How does an antibody grip a surface that is both flat and heavily charged? This site on acetolactate synthase consists largely of β-strands and loops, where lysines and acidic residues lie among a few nonpolar side chains. A binder must cover the greasy spots without stranding charges or backbone groups away from water.

Target: MKRTLHLKVTDQVSTLNRITSAFVRLQYNINELTVKPAKEEGFSDMFIVANIKDEKILKVLIAKLKKQVNVLEIKDITPEEV

Starting antibody Fv: VH: QVQLVQSGAEVKKPGSSVKVSCKASGGTFSHDEISWVRQAPGQGLEWMGSIYIVIGLPNYAQKFQGRVTITADESTSTAYMELSSLRSEDTAVYYCARGEFFGAPHWGQGTLVTVSS VL: DIQMTQSPSSVSASVGDRVTITCRASQGVSNFLNWYQQKPGKAPKLLIYAAKKLQSGVPSRFSGSGSGTDFTLTISSLQPEDFATYYCQQDYRYSTFGQGTKVEIK

Computed backbone of the complex, before any changes:
Amino acid sequence: MKRTLHLKVTDQVSTLNRITSAFVRLQYNINELTVKPAKEEGFSDMFIVANIKDEKILKVLIAKLKKQVNVLEIKDITPEEV
Amino acid sequence: QVQLVQSGAEVKKPGSSVKVSCKASGGTFSHDEISWVRQAPGQGLEWMGSIYIVIGLPNYAQKFQGRVTITADESTSTAYMELSSLRSEDTAVYYCARGEFFGAPHWGQGTLVTVSS
Amino acid sequence: DIQMTQSPSSVSASVGDRVTITCRASQGVSNFLNWYQQKPGKAPKLLIYAAKKLQSGVPSRFSGSGSGTDFTLTISSLQPEDFATYYCQQDYRYSTFGQGTKVEIK
Repeated sequence: MKRTLHLKVTDQVSTLNRITSAFVRLQYNINELTVKPAKEEGFSDMFIVANIKDEKILKVLIAKLKKQVNVLEIKDITPEEV
Repeated sequence: QVQLVQSGAEVKKPGSSVKVSCKASGGTFSHDEISWVRQAPGQGLEWMGSIYIVIGLPNYAQKFQGRVTITADESTSTAYMELSSLRSEDTAVYYCARGEFFGAPHWGQGTLVTVSS
Repeated sequence: DIQMTQSPSSVSASVGDRVTITCRASQGVSNFLNWYQQKPGKAPKLLIYAAKKLQSGVPSRFSGSGSGTDFTLTISSLQPEDFATYYCQQDYRYSTFGQGTKVEIK
């Protein structure tokens, strides 16, 4: 299932690599990635579109991403299909 | 500071549409989630939907799916909510709110939409 | 949709009273729970976000607690300016407000 995740992340050199590597280790393909500076200095807003098998796997992925030192917050913002 | 200014009150007939604007000033518009929340007279708050501006991603409450369209224009720092097929029960004050990761600290002044025959 | 149920629907209280408002989600919302205050004719004002965090400029007599499905807003010593309607809001998936709790002068 196609999911859109909104992350607030640290604006550090290794942040993008660490987060994308987490997807590679879990064997999830990133379909879209958008990174913009956040309102707060030193942080960025990151939007990731990926195909995730099911809701249980999504909850596990979100939990693992939350453990990353560079990830402050993460939220599933995927619209429901009409 | 961040300020949201909404378009003025409107009186509409059943079956018509209304488009309410919400102009943001102060802060960076493209980073915002803009939500629309309405409140019928004497009633509670009702979330209608939102848009993540930077990726152009709208979300709609199930109740309003198919009748509401939320858009944003970054060049004017303005978000829009259009509600179609208006009924008398759509009479309410419509608020825009600027969200952060949790909650919405900034709200517009509200726009009264009255639907009467 | 995730439904939010507040209780009580109204509370009659005096200045100095401790007021407790509860909010229950129909399914888990983690810490995605916010509290708002609204006075007649005014837009809502954010008080508490992420279940427990106090919004800037909000007096410390307001506090939030809970996680998952059960949440509480507490006003430790009610002031004259606190007579208002209070709403919880989940923003875990889409968003949903509770029906509101009116705090009135006794």

Residues are numbered sequentially along each chain, not by an antibody convention. Every structure and binding effect here is a computed estimate, plausible perhaps, but never measured.

## Step 1: Light-chain 32

What does light-chain F32L, in CDR-L1, do to the starting design?

Prediction: Binding is stronger, and this becomes the running best. Phe32 rests against target Lys75, whereas Leu32 touches both Lys75 and Glu73. Light-chain Ser30 gains a hydrogen bond to target Lys66, and heavy-chain Glu100 one to the target's Lys39 backbone, although light-chain Asp91 loses its backbone bond to Lys75. The smaller, more flexible leucine may let the surfaces settle together.

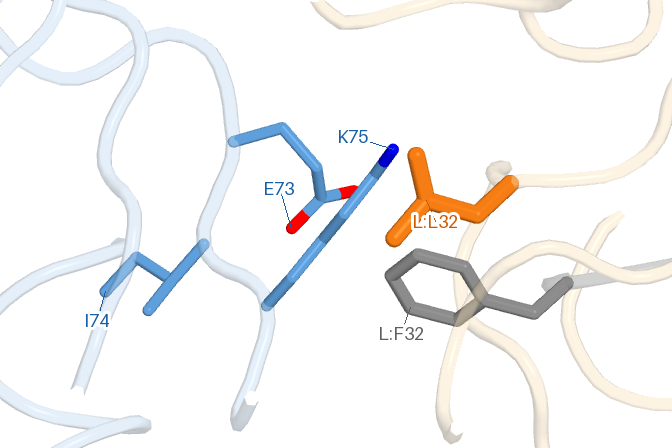
Light-chain F32L beside target Glu73, Ile74 and Lys75, with the old side chain gray, the new one orange and the target blue. In every panel, a dashed line is a polar contact in that particular model; a bond that most other predictions lack is treated as absent in the text.

## Step 2: Heavy-chain 54, light-chain 91 and 93

How does heavy-chain V54F in CDR-H2 fare with light-chain D91S/R93Y in CDR-L3?

Prediction: Binding is much weaker. Phe54 adds a contact with target Thr34, but Ser91 cannot keep the aspartate's salt bridge to target Lys75. Tyr93 trades arginine's salt bridge to target Asp76, and its bonds to the Asp76 and Thr78 backbone, for a hydrogen bond to Glu80. Lost charge pairing is a plausible cause, though no mutation is isolated.

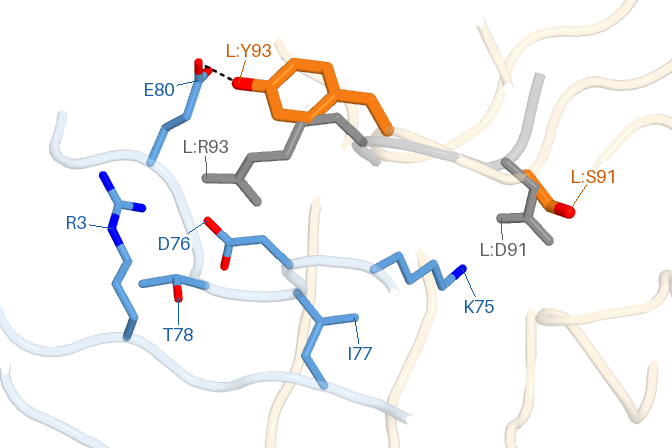
Light-chain D91S/R93Y with target Arg3, Lys75, Asp76, Thr78 and Glu80.

## Step 3: Light-chain 93

What about light-chain R93I on its own?

Prediction: The calculation strongly disfavors it, and finds no reliable placement for the antibody. Isoleucine removes a like-charge encounter with target Arg3, but its side chain can neither pair with Asp76 nor donate hydrogen bonds to the target backbone. Those polar contacts apparently outweigh the repulsion.

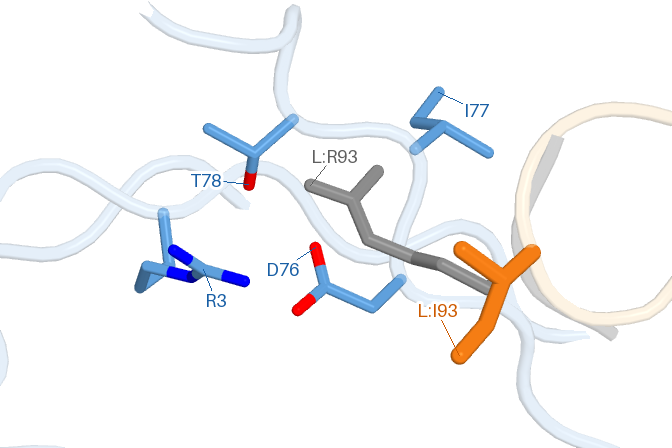
Light-chain R93I near target Arg3, Asp76, Ile77 and Thr78.

## Step 4: Heavy-chain 54

Does the extra carbon of heavy-chain V54I matter?

Prediction: Binding is essentially unchanged, so valine stays. Both side chains lie against target Lys36 and Phe47, and isoleucine also reaches Thr34. This patch seems to have room for a larger branched group without rewarding it.

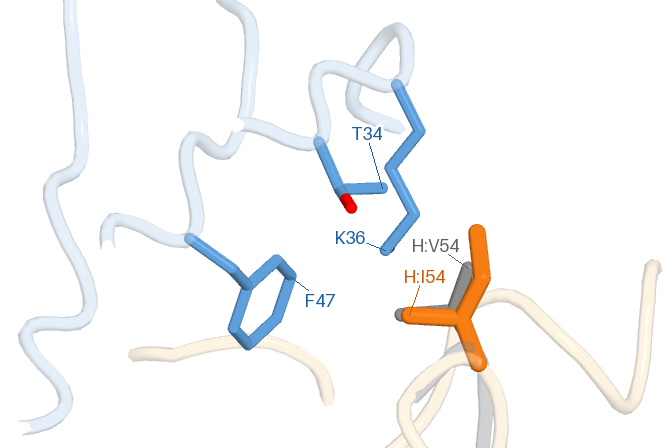
Heavy-chain V54I with target Thr34, Lys36 and Phe47.

## Step 5: Heavy-chain 54, 57 and 102

What follows from heavy-chain V54L/L57Y/F102W, spanning CDR-H2 and CDR-H3?

Prediction: The variant binds more weakly and is set aside. Leu54 adds target Thr34, and Trp102 adds target Lys8. Tyr57 hydrogen-bonds to target Glu32 but leaves Ile77 and Pro79, which leucine covers, while heavy-chain Gln65 loses target Val82. Giving up nonpolar packing may cost more than the new contacts return, but the three mutations cannot be separated.

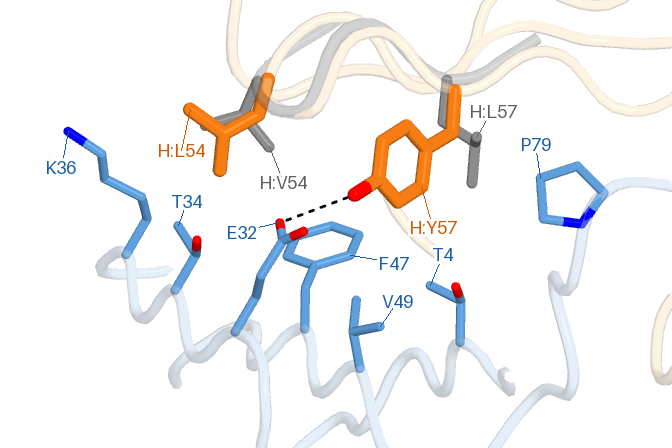
Heavy-chain V54L/L57Y among target Thr4, Glu32, Thr34, Lys36, Phe47 and Pro79.

## Step 6: Heavy-chain 58

What happens when CDR-H2 exchanges its proline in heavy-chain P58I?

Prediction: Binding strengthens, making this the running best. Either residue only grazes target Pro79, and the salt bridge from light-chain Arg93 to target Asp76 disappears, so the contacts do not explain the gain. Releasing proline's backbone constraint might help the loop position its other residues.

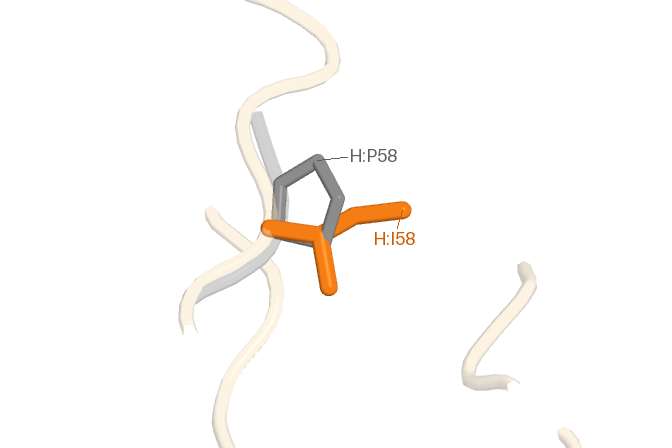
Heavy-chain P58I, with no target residue near enough to draw.

## Step 7: Heavy-chain 54

How does heavy-chain V54I behave with Ile58 now in the same loop?

Prediction: The calculation is again indifferent, and valine remains. As before, isoleucine adds target Thr34 to the contacts with Lys36 and Phe47. Touching more surface need not improve a design.

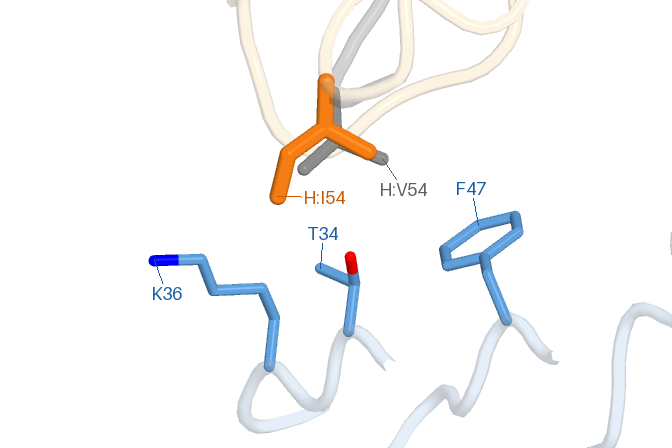
Heavy-chain V54I in the Ile58 design, beside target Thr34, Lys36 and Phe47.

## Step 8: Heavy-chain 31

What is the effect of heavy-chain H31Y in CDR-H1?

Prediction: Binding stays about level, and the mutation is not kept. Both rings lean on target Lys36 and Pro37, and Tyr31 adds a hydrogen bond from its backbone to Lys36. Either flat ring seems adequate against proline and the carbon stem of lysine.

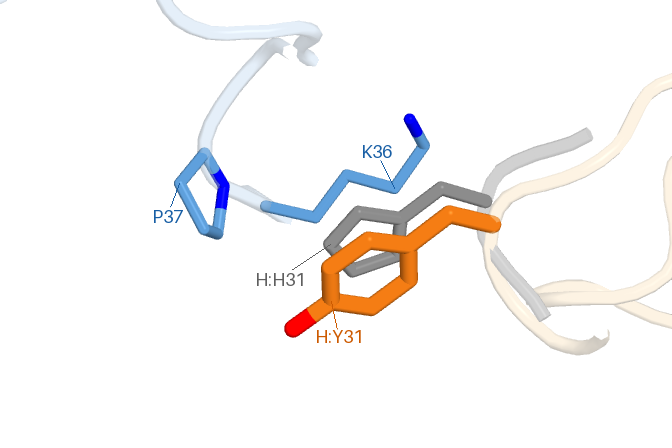
Heavy-chain H31Y next to target Lys36 and Pro37.

## Step 9: Heavy-chain 52 and 101, light-chain 93

Where does heavy-chain Y52Q/F101W, in CDR-H2 and CDR-H3, lead when joined with light-chain R93I?

Prediction: Binding is greatly diminished, and the docking becomes uncertain. In the running best, Tyr52 covers target Phe47 and Ile77, while Phe101 nestles between the target strands bearing His6 to Lys8 and Glu73 to Lys75. Glutamine lacks a ring, and tryptophan may be too bulky. However, R93I alone has a similar effect in step 3, so we learn little about the other two.

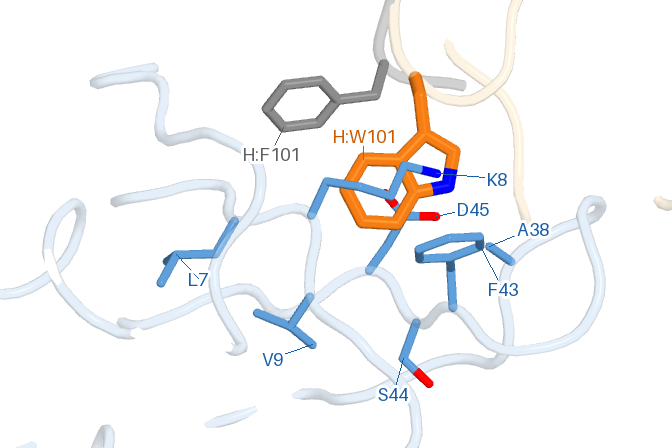
Heavy-chain F101W, laid onto the earlier design's pose, near target Leu7, Lys8, Val9, Ala38 and Asp45.

## Step 10: Heavy-chain 102

How does the site respond to heavy-chain F102H in CDR-H3?

Prediction: Binding weakens, so phenylalanine stays. Phe102 lies against target Glu73, whereas histidine abandons that contact and hydrogen-bonds to Glu40. Glu73 also switches its hydrogen bond from light-chain Ser30 to Asn31. A polar bond that competes with water is probably poor payment for the lost packing.

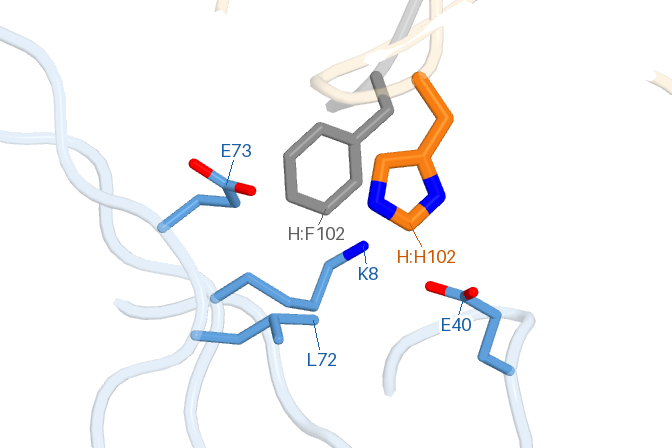
Heavy-chain F102H with target Lys8, Glu40, Leu72 and Glu73.

## Step 11: Heavy-chain 54 and 102, light-chain 94

What comes of heavy-chain V54A/F102T together with light-chain Y94R in CDR-L3?

Prediction: This combination binds far more weakly. Ala54 no longer reaches target Phe47, and Thr102 leaves target Glu73. Arg94 still touches target Glu80 but loses tyrosine's packing on Pro79 and its hydrogen bonds to the Thr78 and Glu80 backbone. All three sacrifice contacts, so any or all may be responsible.

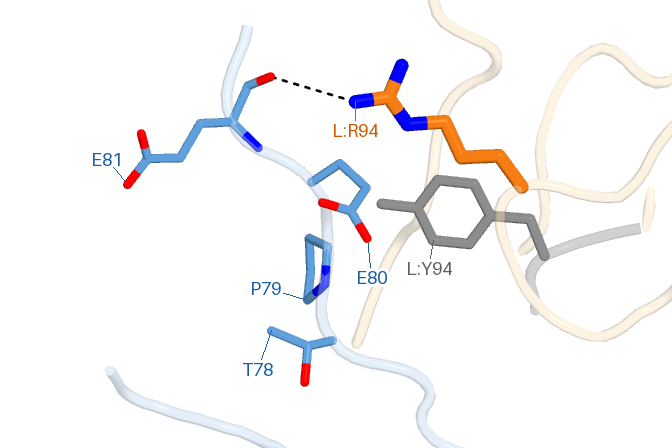
Light-chain Y94R along target Thr78, Pro79, Glu80 and Glu81.

## Step 12: Heavy-chain 31, 33 and 54

What if heavy-chain H31Y/E33L/V54I alters CDR-H1 and CDR-H2 at once?

Prediction: The design binds more tightly, and all three mutations enter the running best. Tyr31 retains target Lys36 and Pro37, and Ile54 adds Thr34. Glu33 only brushes target Lys75, and Leu33 has no lasting target contact. Elsewhere, heavy-chain Glu100 gains a salt bridge to target Lys36, and light-chain Asp91 regains its backbone bond to Lys75.

H31Y and V54I are each neutral alone, which suggests that removing a poorly paired charge at heavy-chain 33 could help. E33L is never tested singly, however, and the gain may need the combination.

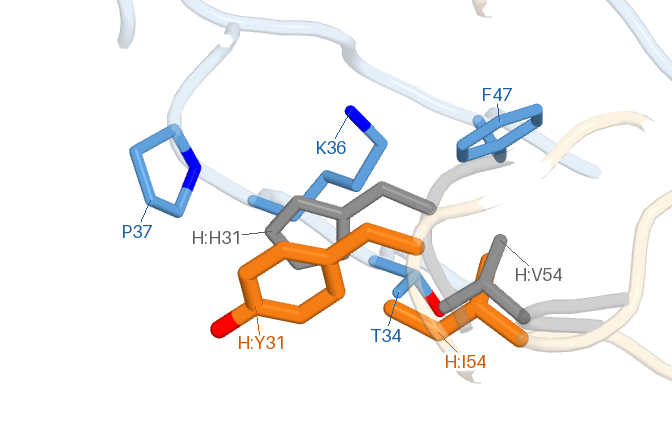
Heavy-chain H31Y/V54I with target Thr34, Lys36, Pro37 and Phe47.

## Step 13: Heavy-chain 58, light-chain 30 and 92

How does heavy-chain I58G fare alongside light-chain S30L/Y92L, in CDR-L1 and CDR-L3?

Prediction: Binding falls sharply. Ser30 hydrogen-bonds to target Lys66 and Glu73, which leucine's side chain cannot do. Heavy-chain 58 and light-chain 92 hardly meet the target before or after. The missing hydroxyl is the most visible loss, but glycine's flexibility or the removal of tyrosine could also unsettle the loops.

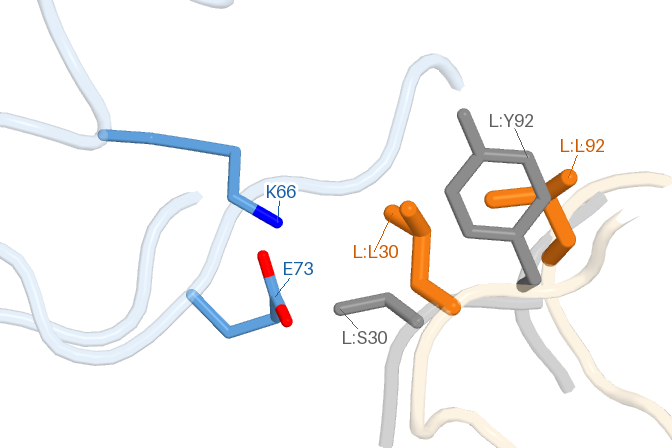
Light-chain S30L/Y92L with target Lys66 and Glu73.

## Step 14: Heavy-chain 31, light-chain 49 and 91

What does heavy-chain Y31W do in company with light-chain Y49F/D91R?

Prediction: The calculation disfavors the set. Trp31 keeps target Lys36 and Pro37, and framework position 49 makes no steady target contact either way. Arg91 replaces a salt bridge to target Lys75 with a like charge, and heavy-chain Glu100 loses its bridge to target Lys36. The charge reversal is a likely contributor, though it is not isolated.

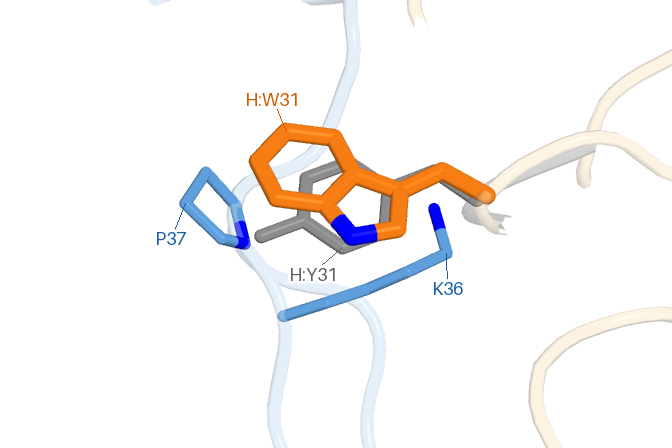
Heavy-chain Y31W beside target Lys36 and Pro37.

## Step 15: Heavy-chain 52 and 101, light-chain 30

What results from heavy-chain Y52H/F101M with light-chain S30T?

Prediction: Binding is far weaker. His52 loses target His6, and Met101 loses target Ile74 and the backbone hydrogen bond to Lys75. Thr30 keeps a hydroxyl yet no longer bonds to target Lys66 or Glu73. Exact shape may matter at these positions, although their separate costs are unknown.

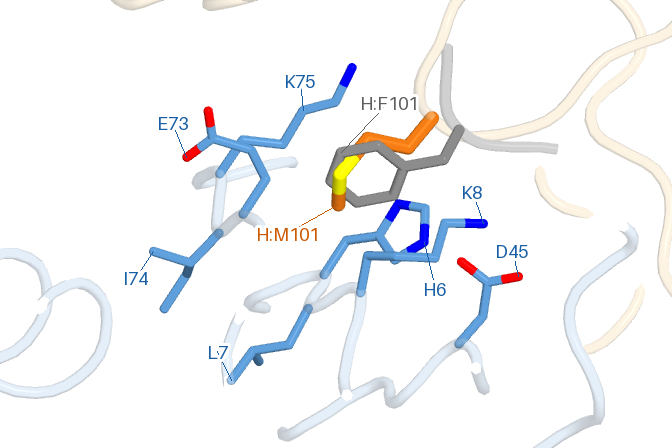
Heavy-chain F101M among target His6, Leu7, Lys8, Glu73, Ile74 and Lys75.

## What the target asks of a binder

The best design overall comes from step 12 and carries light-chain F32L with heavy-chain H31Y/E33L/V54I/P58I. It is predicted to bind much more tightly than the start, with a confidently modelled interface.

Final design: VH: QVQLVQSGAEVKKPGSSVKVSCKASGGTFSYDLISWVRQAPGQGLEWMGSIYIIIGLINYAQKFQGRVTITADESTSTAYMELSSLRSEDTAVYYCARGEFFGAPHWGQGTLVTVSS VL: DIQMTQSPSSVSASVGDRVTITCRASQGVSNLLNWYQQKPGKAPKLLIYAAKKLQSGVPSRFSGSGSGTDFTLTISSLQPEDFATYYCQQDYRYSTFGQGTKVEIK

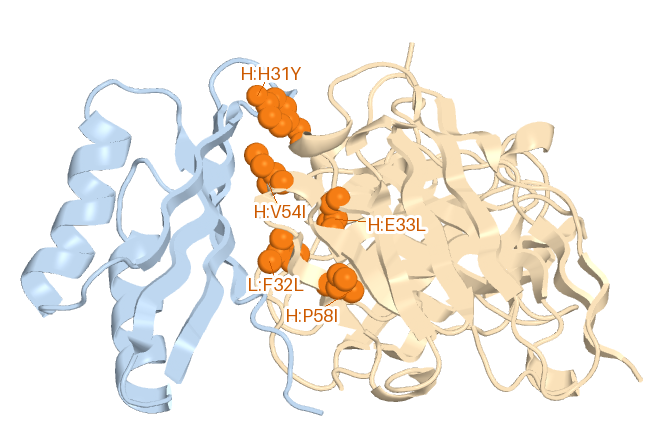
The final complex, with the target pale blue, the binder pale orange and the changed side chains as orange spheres.

The predictions favor nonpolar cover across the strands. Heavy-chain Tyr52, Ile54, Ile55 and Leu57 together cover target Thr34, Phe47, Ile77 and Pro79, while heavy-chain Phe101 and Phe102 lie against the Lys8 and Glu73 region. Leucine is preferred to phenylalanine at light-chain 32, and isoleucine to proline at heavy-chain 58. Heavy-chain 31 accepts histidine or tyrosine, and 54 valine or isoleucine.

Around that packing, they favor matched polar partners. The clearest case is light-chain Arg93, facing target Asp76 and the nearby backbone. The final model also pairs light-chain Asp91 with target Lys75, and heavy-chain Asp32 and Glu100 with target Lys39 and Lys36. Light-chain Ser30 bonds to target Lys66 and Glu73, and light-chain Tyr94 to the target backbone around Pro79.

Single mutations argue against a nonpolar residue at light-chain 93 and a polar ring at heavy-chain 102. With less certainty, the combinations warn against a positive charge facing target Lys75, losing the small serine at light-chain 30, and replacing the aromatic residues that carry the interface.